The target was the sulfurtransferase complex subunit TusB from Acinetobacter: MKSNQTLYLVQSTYAHTDAALNKLLQIHTMHDAIILMGDSVLFAEDQRLMHLENIYILENDAEILVSNLPTHIQCIHYAQFADLILNFTRSISLK

The starting antibody Fv (each chain numbered sequentially, with H: and L: marking heavy- and light-chain residues and target residues unprefixed): VH: QITLKESGPTLVKPTQTLTLTCTFSGFSLSDFGVKVSWIRQPPGKALEWLASINWNDNTNNNPSLKSRLTVTKDTSKNQVVLTMTNMDPVDTATYYCARSASGENSEYGLDIWGQGTLVTVSS VL: DIQMTQSPSSLSTSVGDRVTITCRASQDGYLILAWYQQKPGKAPKLLIYANSNLASGVASRFSGSGSGTDFTFTISSLQPEDVATYFCQQKYKGIMTFGQGTKLEIK

Predicted starting complex, target first:
């Protein structure tokens, strides 16, 4: 069953991710899901994300992290990513 | 229509391992955003979260008890299992399993609880 | 991680009175609180989620508010059936934390 919730793809460069997270907090609702992609995964421990549940990182992107992921962030493989996308009728890229 | 029920031993001896099973119906742990949590409450005291497992196999354990706790699921049987090692009399409590889900009128809240099971740890 | 300090620990008041219970977080974490009612011998029941939203089937005399570190639960007009212990709950970094509870009694 598709969700009417929004999937946010945080695809910003490292330099732009701070602003992307600020915008995310302004528009994100508790029903939404978030995927950190590319360099934005380096913000996985950012305080703005600690209360959220539906935050995901792809396995390939997680490889750039030197420390373990925070326990509230879920590492997913590509098949799970594909399933996640299919559960949402709307996605928004933050670059 | 959504129910959860805890089952397992009601009396264990110190140092033994406790295994509790949460059997539920009316939802699936494979549904997006669904999480099952274990919470305990010593008689007359506050609630204490133990561990959770979600739809995507992510688990979280209370860090003060982390080495003692294992939570697993069997989605085909609608079950979640809590294992807690090295039981001590201070672990005497009512143990609950509870559900949370996103997208309902209960987001991030534990909206459905089991009735609880009292586990006594005594020689 | 984040501790929740709930006050008062107990409260005795009269039917029809306004009841206020607070939870304070040890630090700001963009917290989203839930509030539960627990009657003796029963499992907790969710009353308020996401700081201020009523759970399904919950009476409108219950409300929640707050942000940052200070959160409030209110019963606008206490009823006899509201005698219970009330708990707040938050989640931060995947760790769920409950307040220690407020036991509410009628004089």
């Amino acid at each position: 069953m598709k969700s009417n919730q929004t999937l946010y793809l945080v695809q910003s460069t490292y330099a732009h991710t701070d602003a992307a997270l600020n915008k995310l907090l302004q528009i994100h609702t508790m029903h939404d899901a978030i995927i950190l992609m590319g360099d934005s995964v380096l913000f996985a421990e950012d305080q703005r994300l600690m209360h959220l549940e539906n935050i995901y990182i792809l396995e390939n992107d997680a490889e750039i992290l030197v420390s373990n992921l925070p326990t509230h962030i879920q590492c997913i493989h590509y098949a799970q990513f594909a399933d996640l996308i299919l559960n949402f009728t709307r996605s928004i890229s933050l670059k | 229509q959504i129910t959860l029920k805890e089952s397992g031993p009601t009396l264990v001896k110190p140092t033994q391992t406790l295994t509790l099973t949460c059997t539920f119906s009316g939802f699936s742990l494979s549904d997006f955003g669904v999480k099952v949590s274990w919470i305990r409450q010593p008689p007359g005291k506050a609630l204490e979260w133990l561990a959770s497992i979600n739809w995507n196999d992510n688990t979280n354990n209370n860090p003060s008890l982390k080495s003692r706790l294992t939570v697993t699921k069997d989605t085909s049987k609608n079950q979640v299992v809590l294992t807690m090692t090295n039981m001590d009399p201070v672990d005497t409590a009512t143990y609950y399993c509870a559900r949370s889900a996103s997208g309902e009128n209960s987001e991030y809240g534990l909206d459905i609880w089991g009735q609880g099971t009292l586990v006594t740890v005594s020689s | 991680d984040i501790q929740m300090t709930q006050s008062p620990s107990s409260l005795s008041t009269s039917v029809g009175d306004r009841v206020t219970i607070t939870c304070r977080a040890s630090q700001d974490g963009y917290l989203i609180l839930a509030w539960y009612q627990q009657k003796p011998g029963k499992a907790p029941k969710l009353l308020i989620y996401a700081n201020s939203n009523l759970a399904s089937g919950v009476a409108s005399r219950f409300s929640g508010s707050g942000s940052g570190t200070d959160f409030t639960f209110t019963i606008s007009s206490l009823q006899p059936e509201d005698v219970a212990t009330y708990f707040c709950q938050q989640k931060y970094k995947g760790i769920m934390t409950f307040g220690q509870g407020t036991k509410l009694e009628i004089k």

Every structure and binding outcome described here was computed, not measured.

## Candidate 1: H:N58H

H:N58, in CDR-H2, rested against Q74. Upon H:N58H, the complex was predicted to form more readily, and this candidate became the running best. Histidine kept the Q74 contact and added a hydrogen bond to the T71 backbone, probably because its ring reached farther than the amide.

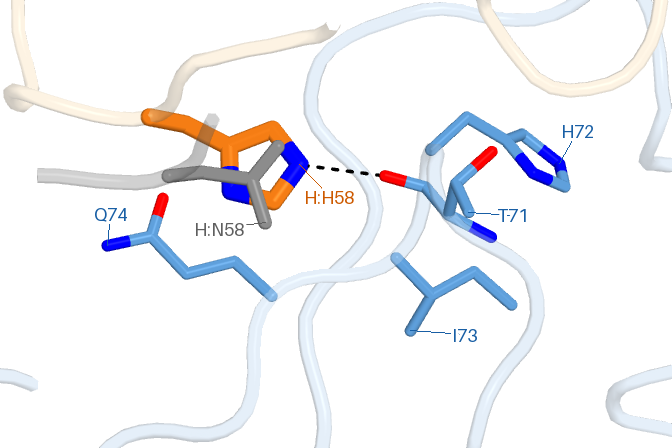
H:N58H beside T71 and Q74, with the old side chain gray, the new one orange and target residues blue. The close-ups each come from a single predicted structure, whose polar contacts are dashed; only those that persist from model to model count as bonds in the text.

## Candidate 2: L:K91N

L:K91, in CDR-L3, lay against E53 and formed a salt bridge with it. With L:K91N in place, the binder was predicted to underperform the running best, so lysine stayed. Asparagine hydrogen-bonded to E53, and CDR-H2 gained bonds to Q74 and Q80, but these apparently could not replace the charge pair.

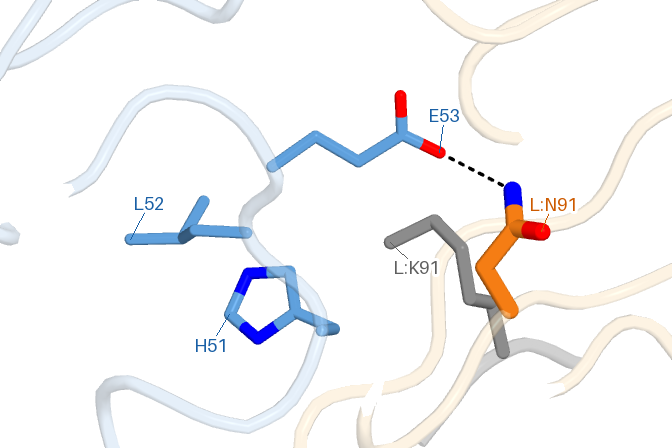
L:K91N near H51, L52 and E53.

## Candidate 3: H:S102P + H:G103T

In CDR-H3, the backbone of H:S102 hydrogen-bonded to H31, which H:G103 only grazed. Binding was modelled for H:S102P + H:G103T, which helped greatly, and both were carried forward. Proline packed against M30, threonine brushed it, and H:Y108 gained a hydrogen bond to its backbone. Adding proline and removing glycine may have stiffened the loop in a useful shape, though neither substitution was made alone.

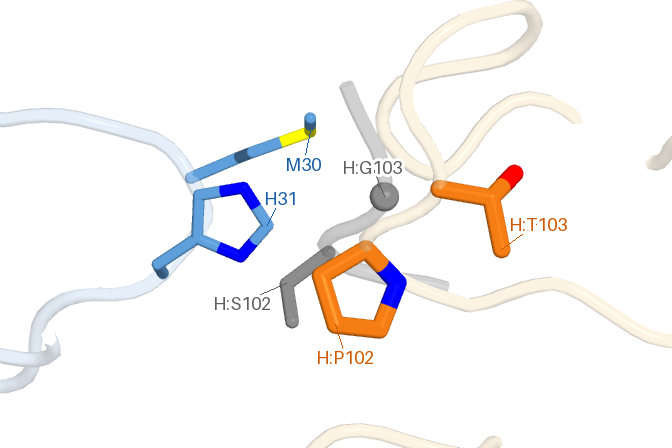
H:S102P + H:G103T beside M30 and H31.

## Candidate 4: H:N56L + H:E104D

H:N56, in CDR-H2, touched Y56 and Q74, hydrogen-bonding to the first by its side chain and the second by its backbone. H:E104, in CDR-H3, lay on M30. Upon H:N56L + H:E104D, the complex was predicted to form about as readily, and the pair was dropped. Leucine packed against Y56 and made backbone bonds to Q74 and Q80, while aspartate bonded to H31. Gains and losses may have cancelled.

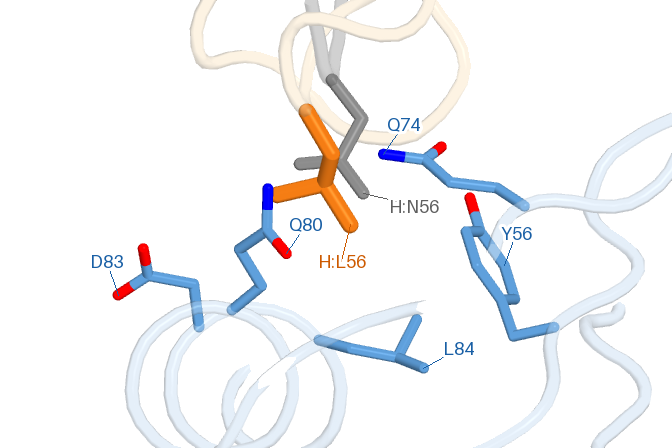
H:N56L among Y56, Q74 and Q80.

## Candidate 5: H:N56T + H:T103W

H:N56 engaged Y56 and Q74, while H:T103 skimmed M30. With H:N56T + H:T103W in place, the modelled binder fell far short of the running best. H:T56 bonded to Q74 and Q80 and touched I76, but the tryptophan scarcely reached Q5. The binder shifted, and H:F32 and H:W55 lost their contacts with target N54. Tryptophan's bulk may have forced the move, but either substitution could have been responsible.

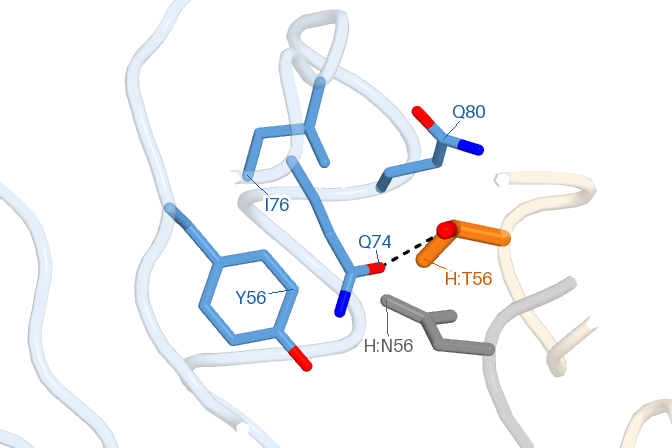
H:N56T among Y56, Q74, I76 and Q80.

## Candidate 6: H:P102W

H:P102 sat against M30. Binding was computed for H:P102W, which hurt it severely. Tryptophan reached A33, N54 and F88 in a shifted pose. H:F32 traded H31 and N54 for L84 and N87, and H:W55 lost its bond to N54. Accommodating the large ring probably displaced these other loops.

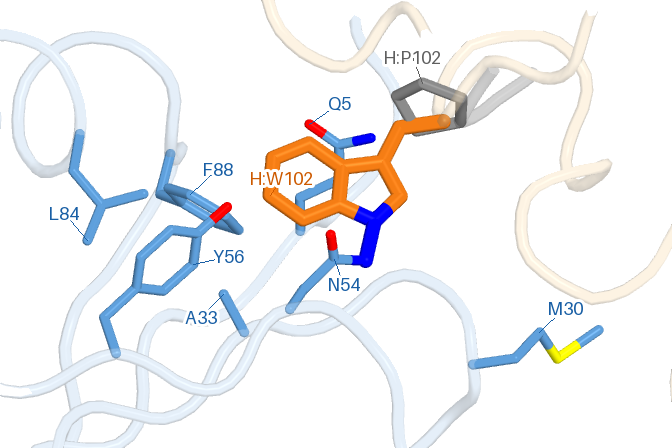
H:P102W near M30, A33, N54 and F88, with the old binder laid onto the new pose.

## Candidate 7: L:I32V

L:I32, in CDR-L1, contacted H51. Upon L:I32V, the complex was expected to form about as readily, and isoleucine was retained. Valine still met H51, suggesting that the extra carbon contributed little.

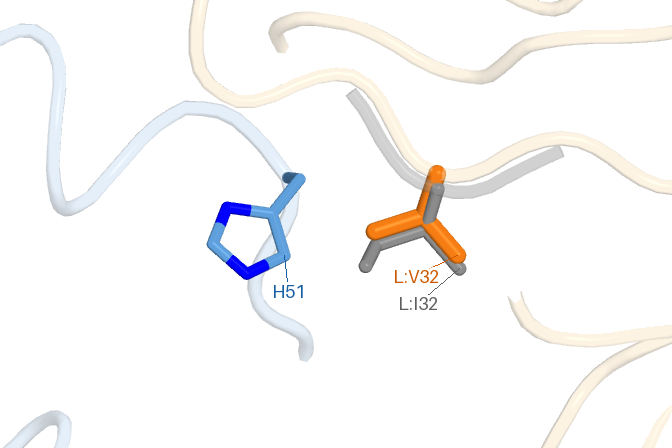
L:I32V beside H51.

## Candidate 8: L:K93Y

L:K93, in CDR-L3, lay across M50 and P70, and its backbone hydrogen-bonded to M50 and T71. With L:K93Y in place, the binder roughly matched the running best in prediction and did not replace it. Tyrosine kept both backbone bonds, packed against E45, M50 and H72, and bonded to the E45 backbone. Losses elsewhere, including the bond from L:Y92 to Q47, may have offset these gains.

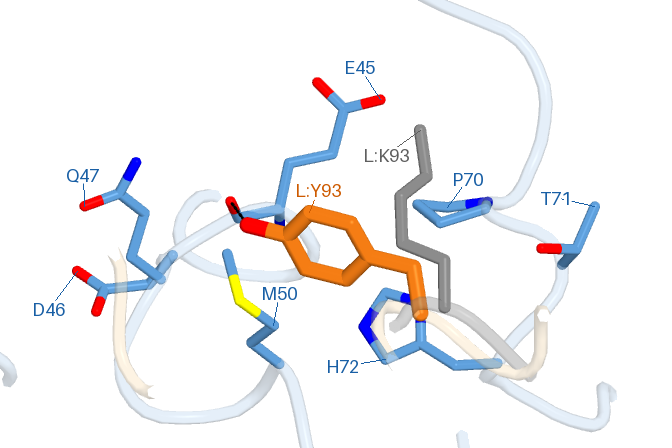
L:K93Y among E45, M50, P70, T71 and H72.

## Candidate 9: L:D28L + L:K93Q

L:D28, in CDR-L1, hardly met Q47, while L:K93 contacted M50, P70 and T71. Binding was modelled for L:D28L + L:K93Q, which neither helped nor hurt appreciably, and the running best stood. Leucine remained peripheral, and glutamine touched M50 and H72 with both backbone bonds intact. Lysine, tyrosine and glutamine all made those bonds, which probably explained the tolerance at this position.

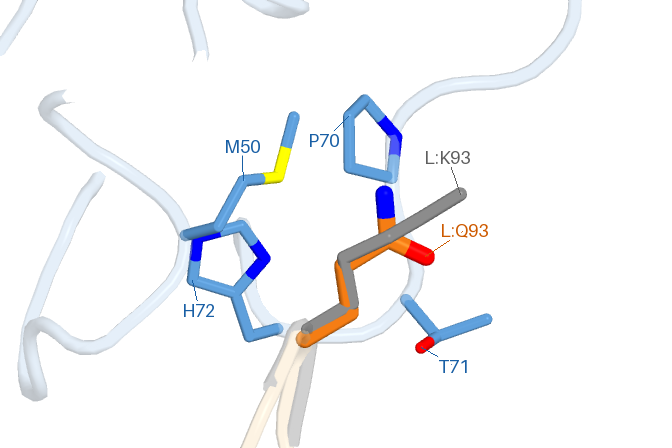
L:K93Q beside M50, P70, T71 and H72.

## Candidate 10: H:W55S

H:W55, in CDR-H2, covered L84 and N87 and hydrogen-bonded to target N54. Upon H:W55S, the complex was predicted to form far less readily. Serine made no lasting contact, and neighbouring H:N56 lost its backbone bond to Q74. A small hydroxyl side chain apparently could not replace an indole, which offers both a broad surface and a hydrogen-bond donor.

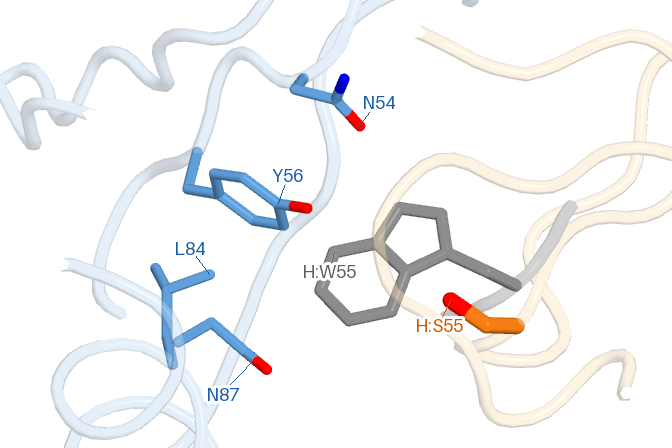
H:W55S near N54, Y56, L84 and N87.

## Candidate 11: H:P102R

The proline at H:102 rested on M30. With H:P102R in place, the binder was predicted to underperform the running best. Arginine bonded to Q5 and the backbones of H31 and N87, and touched H31 and F88. Yet, as with tryptophan, H:F32 left H31 and N54, and H:W55 lost its N54 bond. Large side chains here seemed to disturb more than their new contacts repaid.

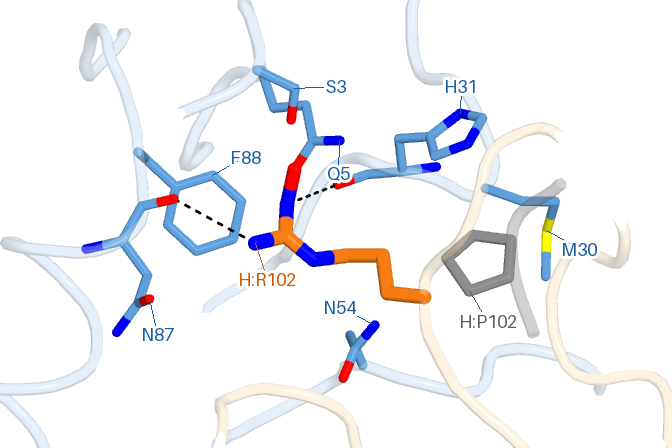
H:P102R among Q5, M30, H31, N87 and F88.

## Candidate 12: H:E107D

H:E107, in CDR-H3, leaned on M30. Binding was computed for H:E107D, which hurt it. Aspartate kept the charge and the M30 contact, but H:Y108 lost its bond to the M30 backbone and H:N56 its bond to Y56. Shortening the side chain may have changed how the loops settled.

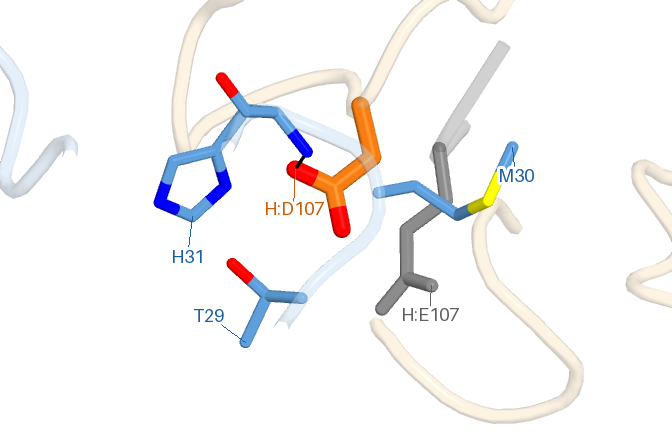
H:E107D beside T29, M30 and H31.

## Candidate 13: H:T103S

H:T103 made only glancing contact with M30. Upon H:T103S, the complex was predicted to form about as readily, and threonine stayed. Serine touched M30 just as lightly, so threonine's methyl group appeared dispensable.

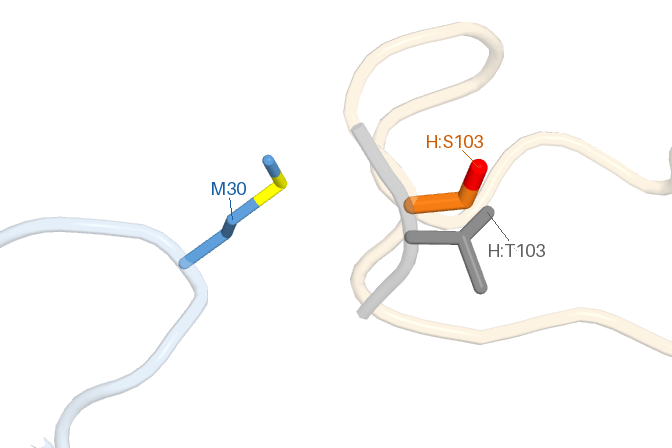
H:T103S beside M30.

## Candidate 14: H:Y108P

H:Y108, in CDR-H3, packed against M30 and E53 and hydrogen-bonded to N54 and the M30 backbone. With H:Y108P in place, the modelled binder underperformed the running best by a wide margin. Proline scarcely reached M30. Losing both ring and hydroxyl was the likely cause, and proline may also have distorted the loop.

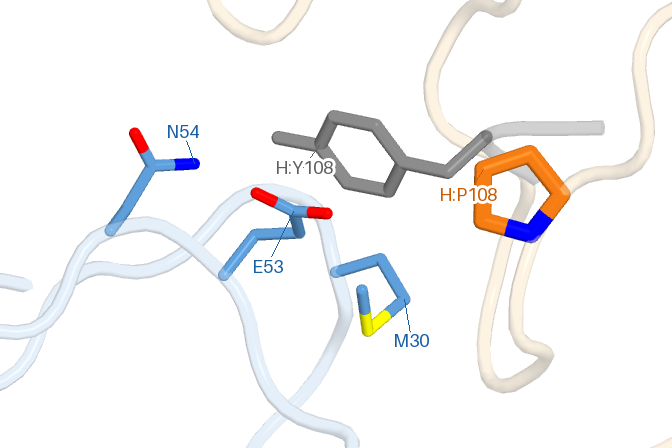
H:Y108P near M30, E53 and N54.

## Candidate 15: H:E104W + L:D28S

H:E104 lay on M30, and L:D28 just brushed Q47. Binding was modelled for H:E104W + L:D28S, which hurt it badly. No reliable pose emerged, so contacts could not explain the result. Both positions had tolerated other substitutions in earlier pairs, making tryptophan's bulk a plausible but unproven cause.

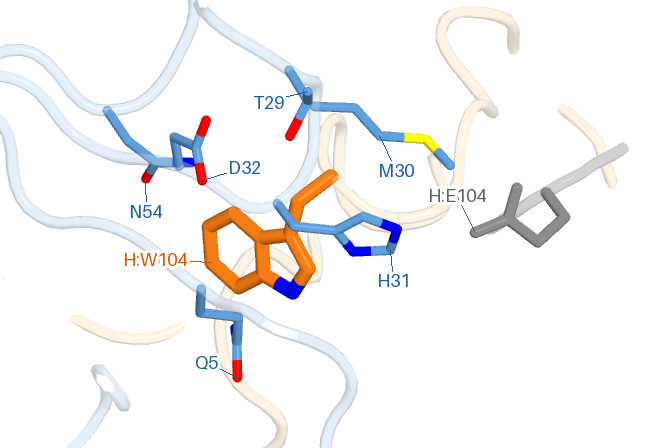
H:E104W near M30 and H31, with the variant laid onto the earlier design's pose.

## Candidate 16: H:F32Y + L:Y30E

H:F32, in CDR-H1, nestled against H31, N54 and F88, while L:Y30, in CDR-L1, spanned Q47, R48 and H51. Upon H:F32Y + L:Y30E, the complex was predicted to form far less readily. H:Y32 kept its packing, reached Q5, and bonded to N54 and the backbones of H31 and D32. L:E30 only grazed R48 and H51. Lost aromatic packing in the light chain may have dominated, although burying the new hydroxyl could also have carried a cost.

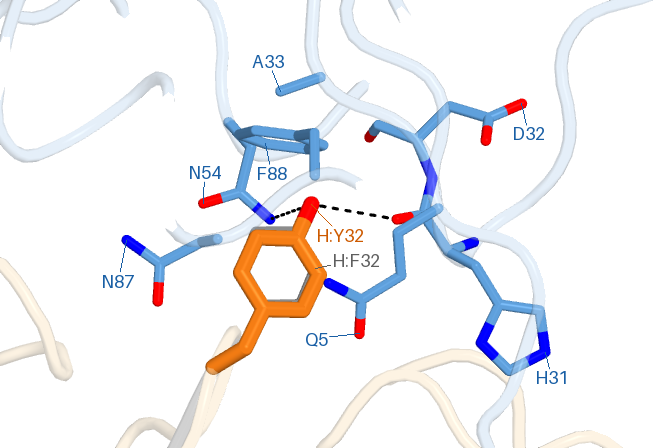
H:F32Y among Q5, H31, D32, N54 and F88.

## The final design and what TusB wants

The overall best was candidate 3, carrying H:N58H + H:S102P + H:G103T. Its interface was modelled with confidence, and it was predicted to bind far better than the start.

Final sequence: VH: QITLKESGPTLVKPTQTLTLTCTFSGFSLSDFGVKVSWIRQPPGKALEWLASINWNDHTNNNPSLKSRLTVTKDTSKNQVVLTMTNMDPVDTATYYCARSAPTENSEYGLDIWGQGTLVTVSS VL: DIQMTQSPSSLSTSVGDRVTITCRASQDGYLILAWYQQKPGKAPKLLIYANSNLASGVASRFSGSGSGTDFTFTISSLQPEDVATYFCQQKYKGIMTFGQGTKLEIK

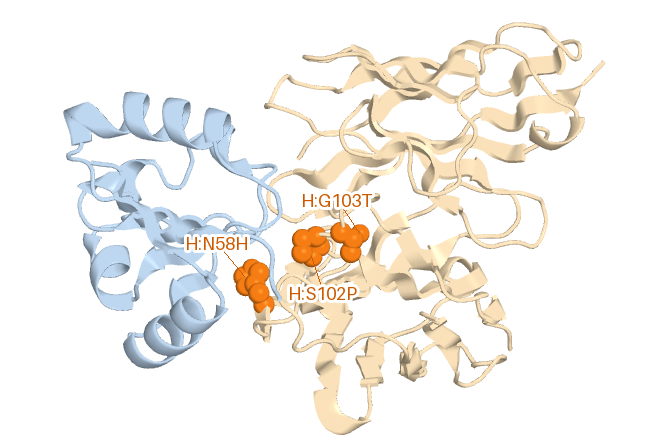
The whole final complex, with the target pale blue, the binder pale orange and side chains that differ from the start as orange spheres.

The predictions favored large aromatics able to hydrogen-bond at two anchors: H:W55 against L84 and N87, and H:Y108 against M30 and E53, both bonding to target N54. They also favored a positive charge at L:91 opposite E53, and histidine at H:58 reaching the T71 backbone. Around M30, they preferred proline at H:102 paired with threonine or serine at H:103, and glutamate over aspartate at H:107. H:F32 and L:Y30 appeared worth keeping, though they were changed only together.

There was more freedom at L:32, where a smaller aliphatic residue sufficed, and at L:93, where the backbone bonds persisted. The predictions argued against stripping the aromatic anchors, removing the lysine opposite E53, or placing bulky residues at H:102 and possibly H:103 and H:104. Extra contacts brought no predicted benefit when they displaced the existing network around H31 and N54.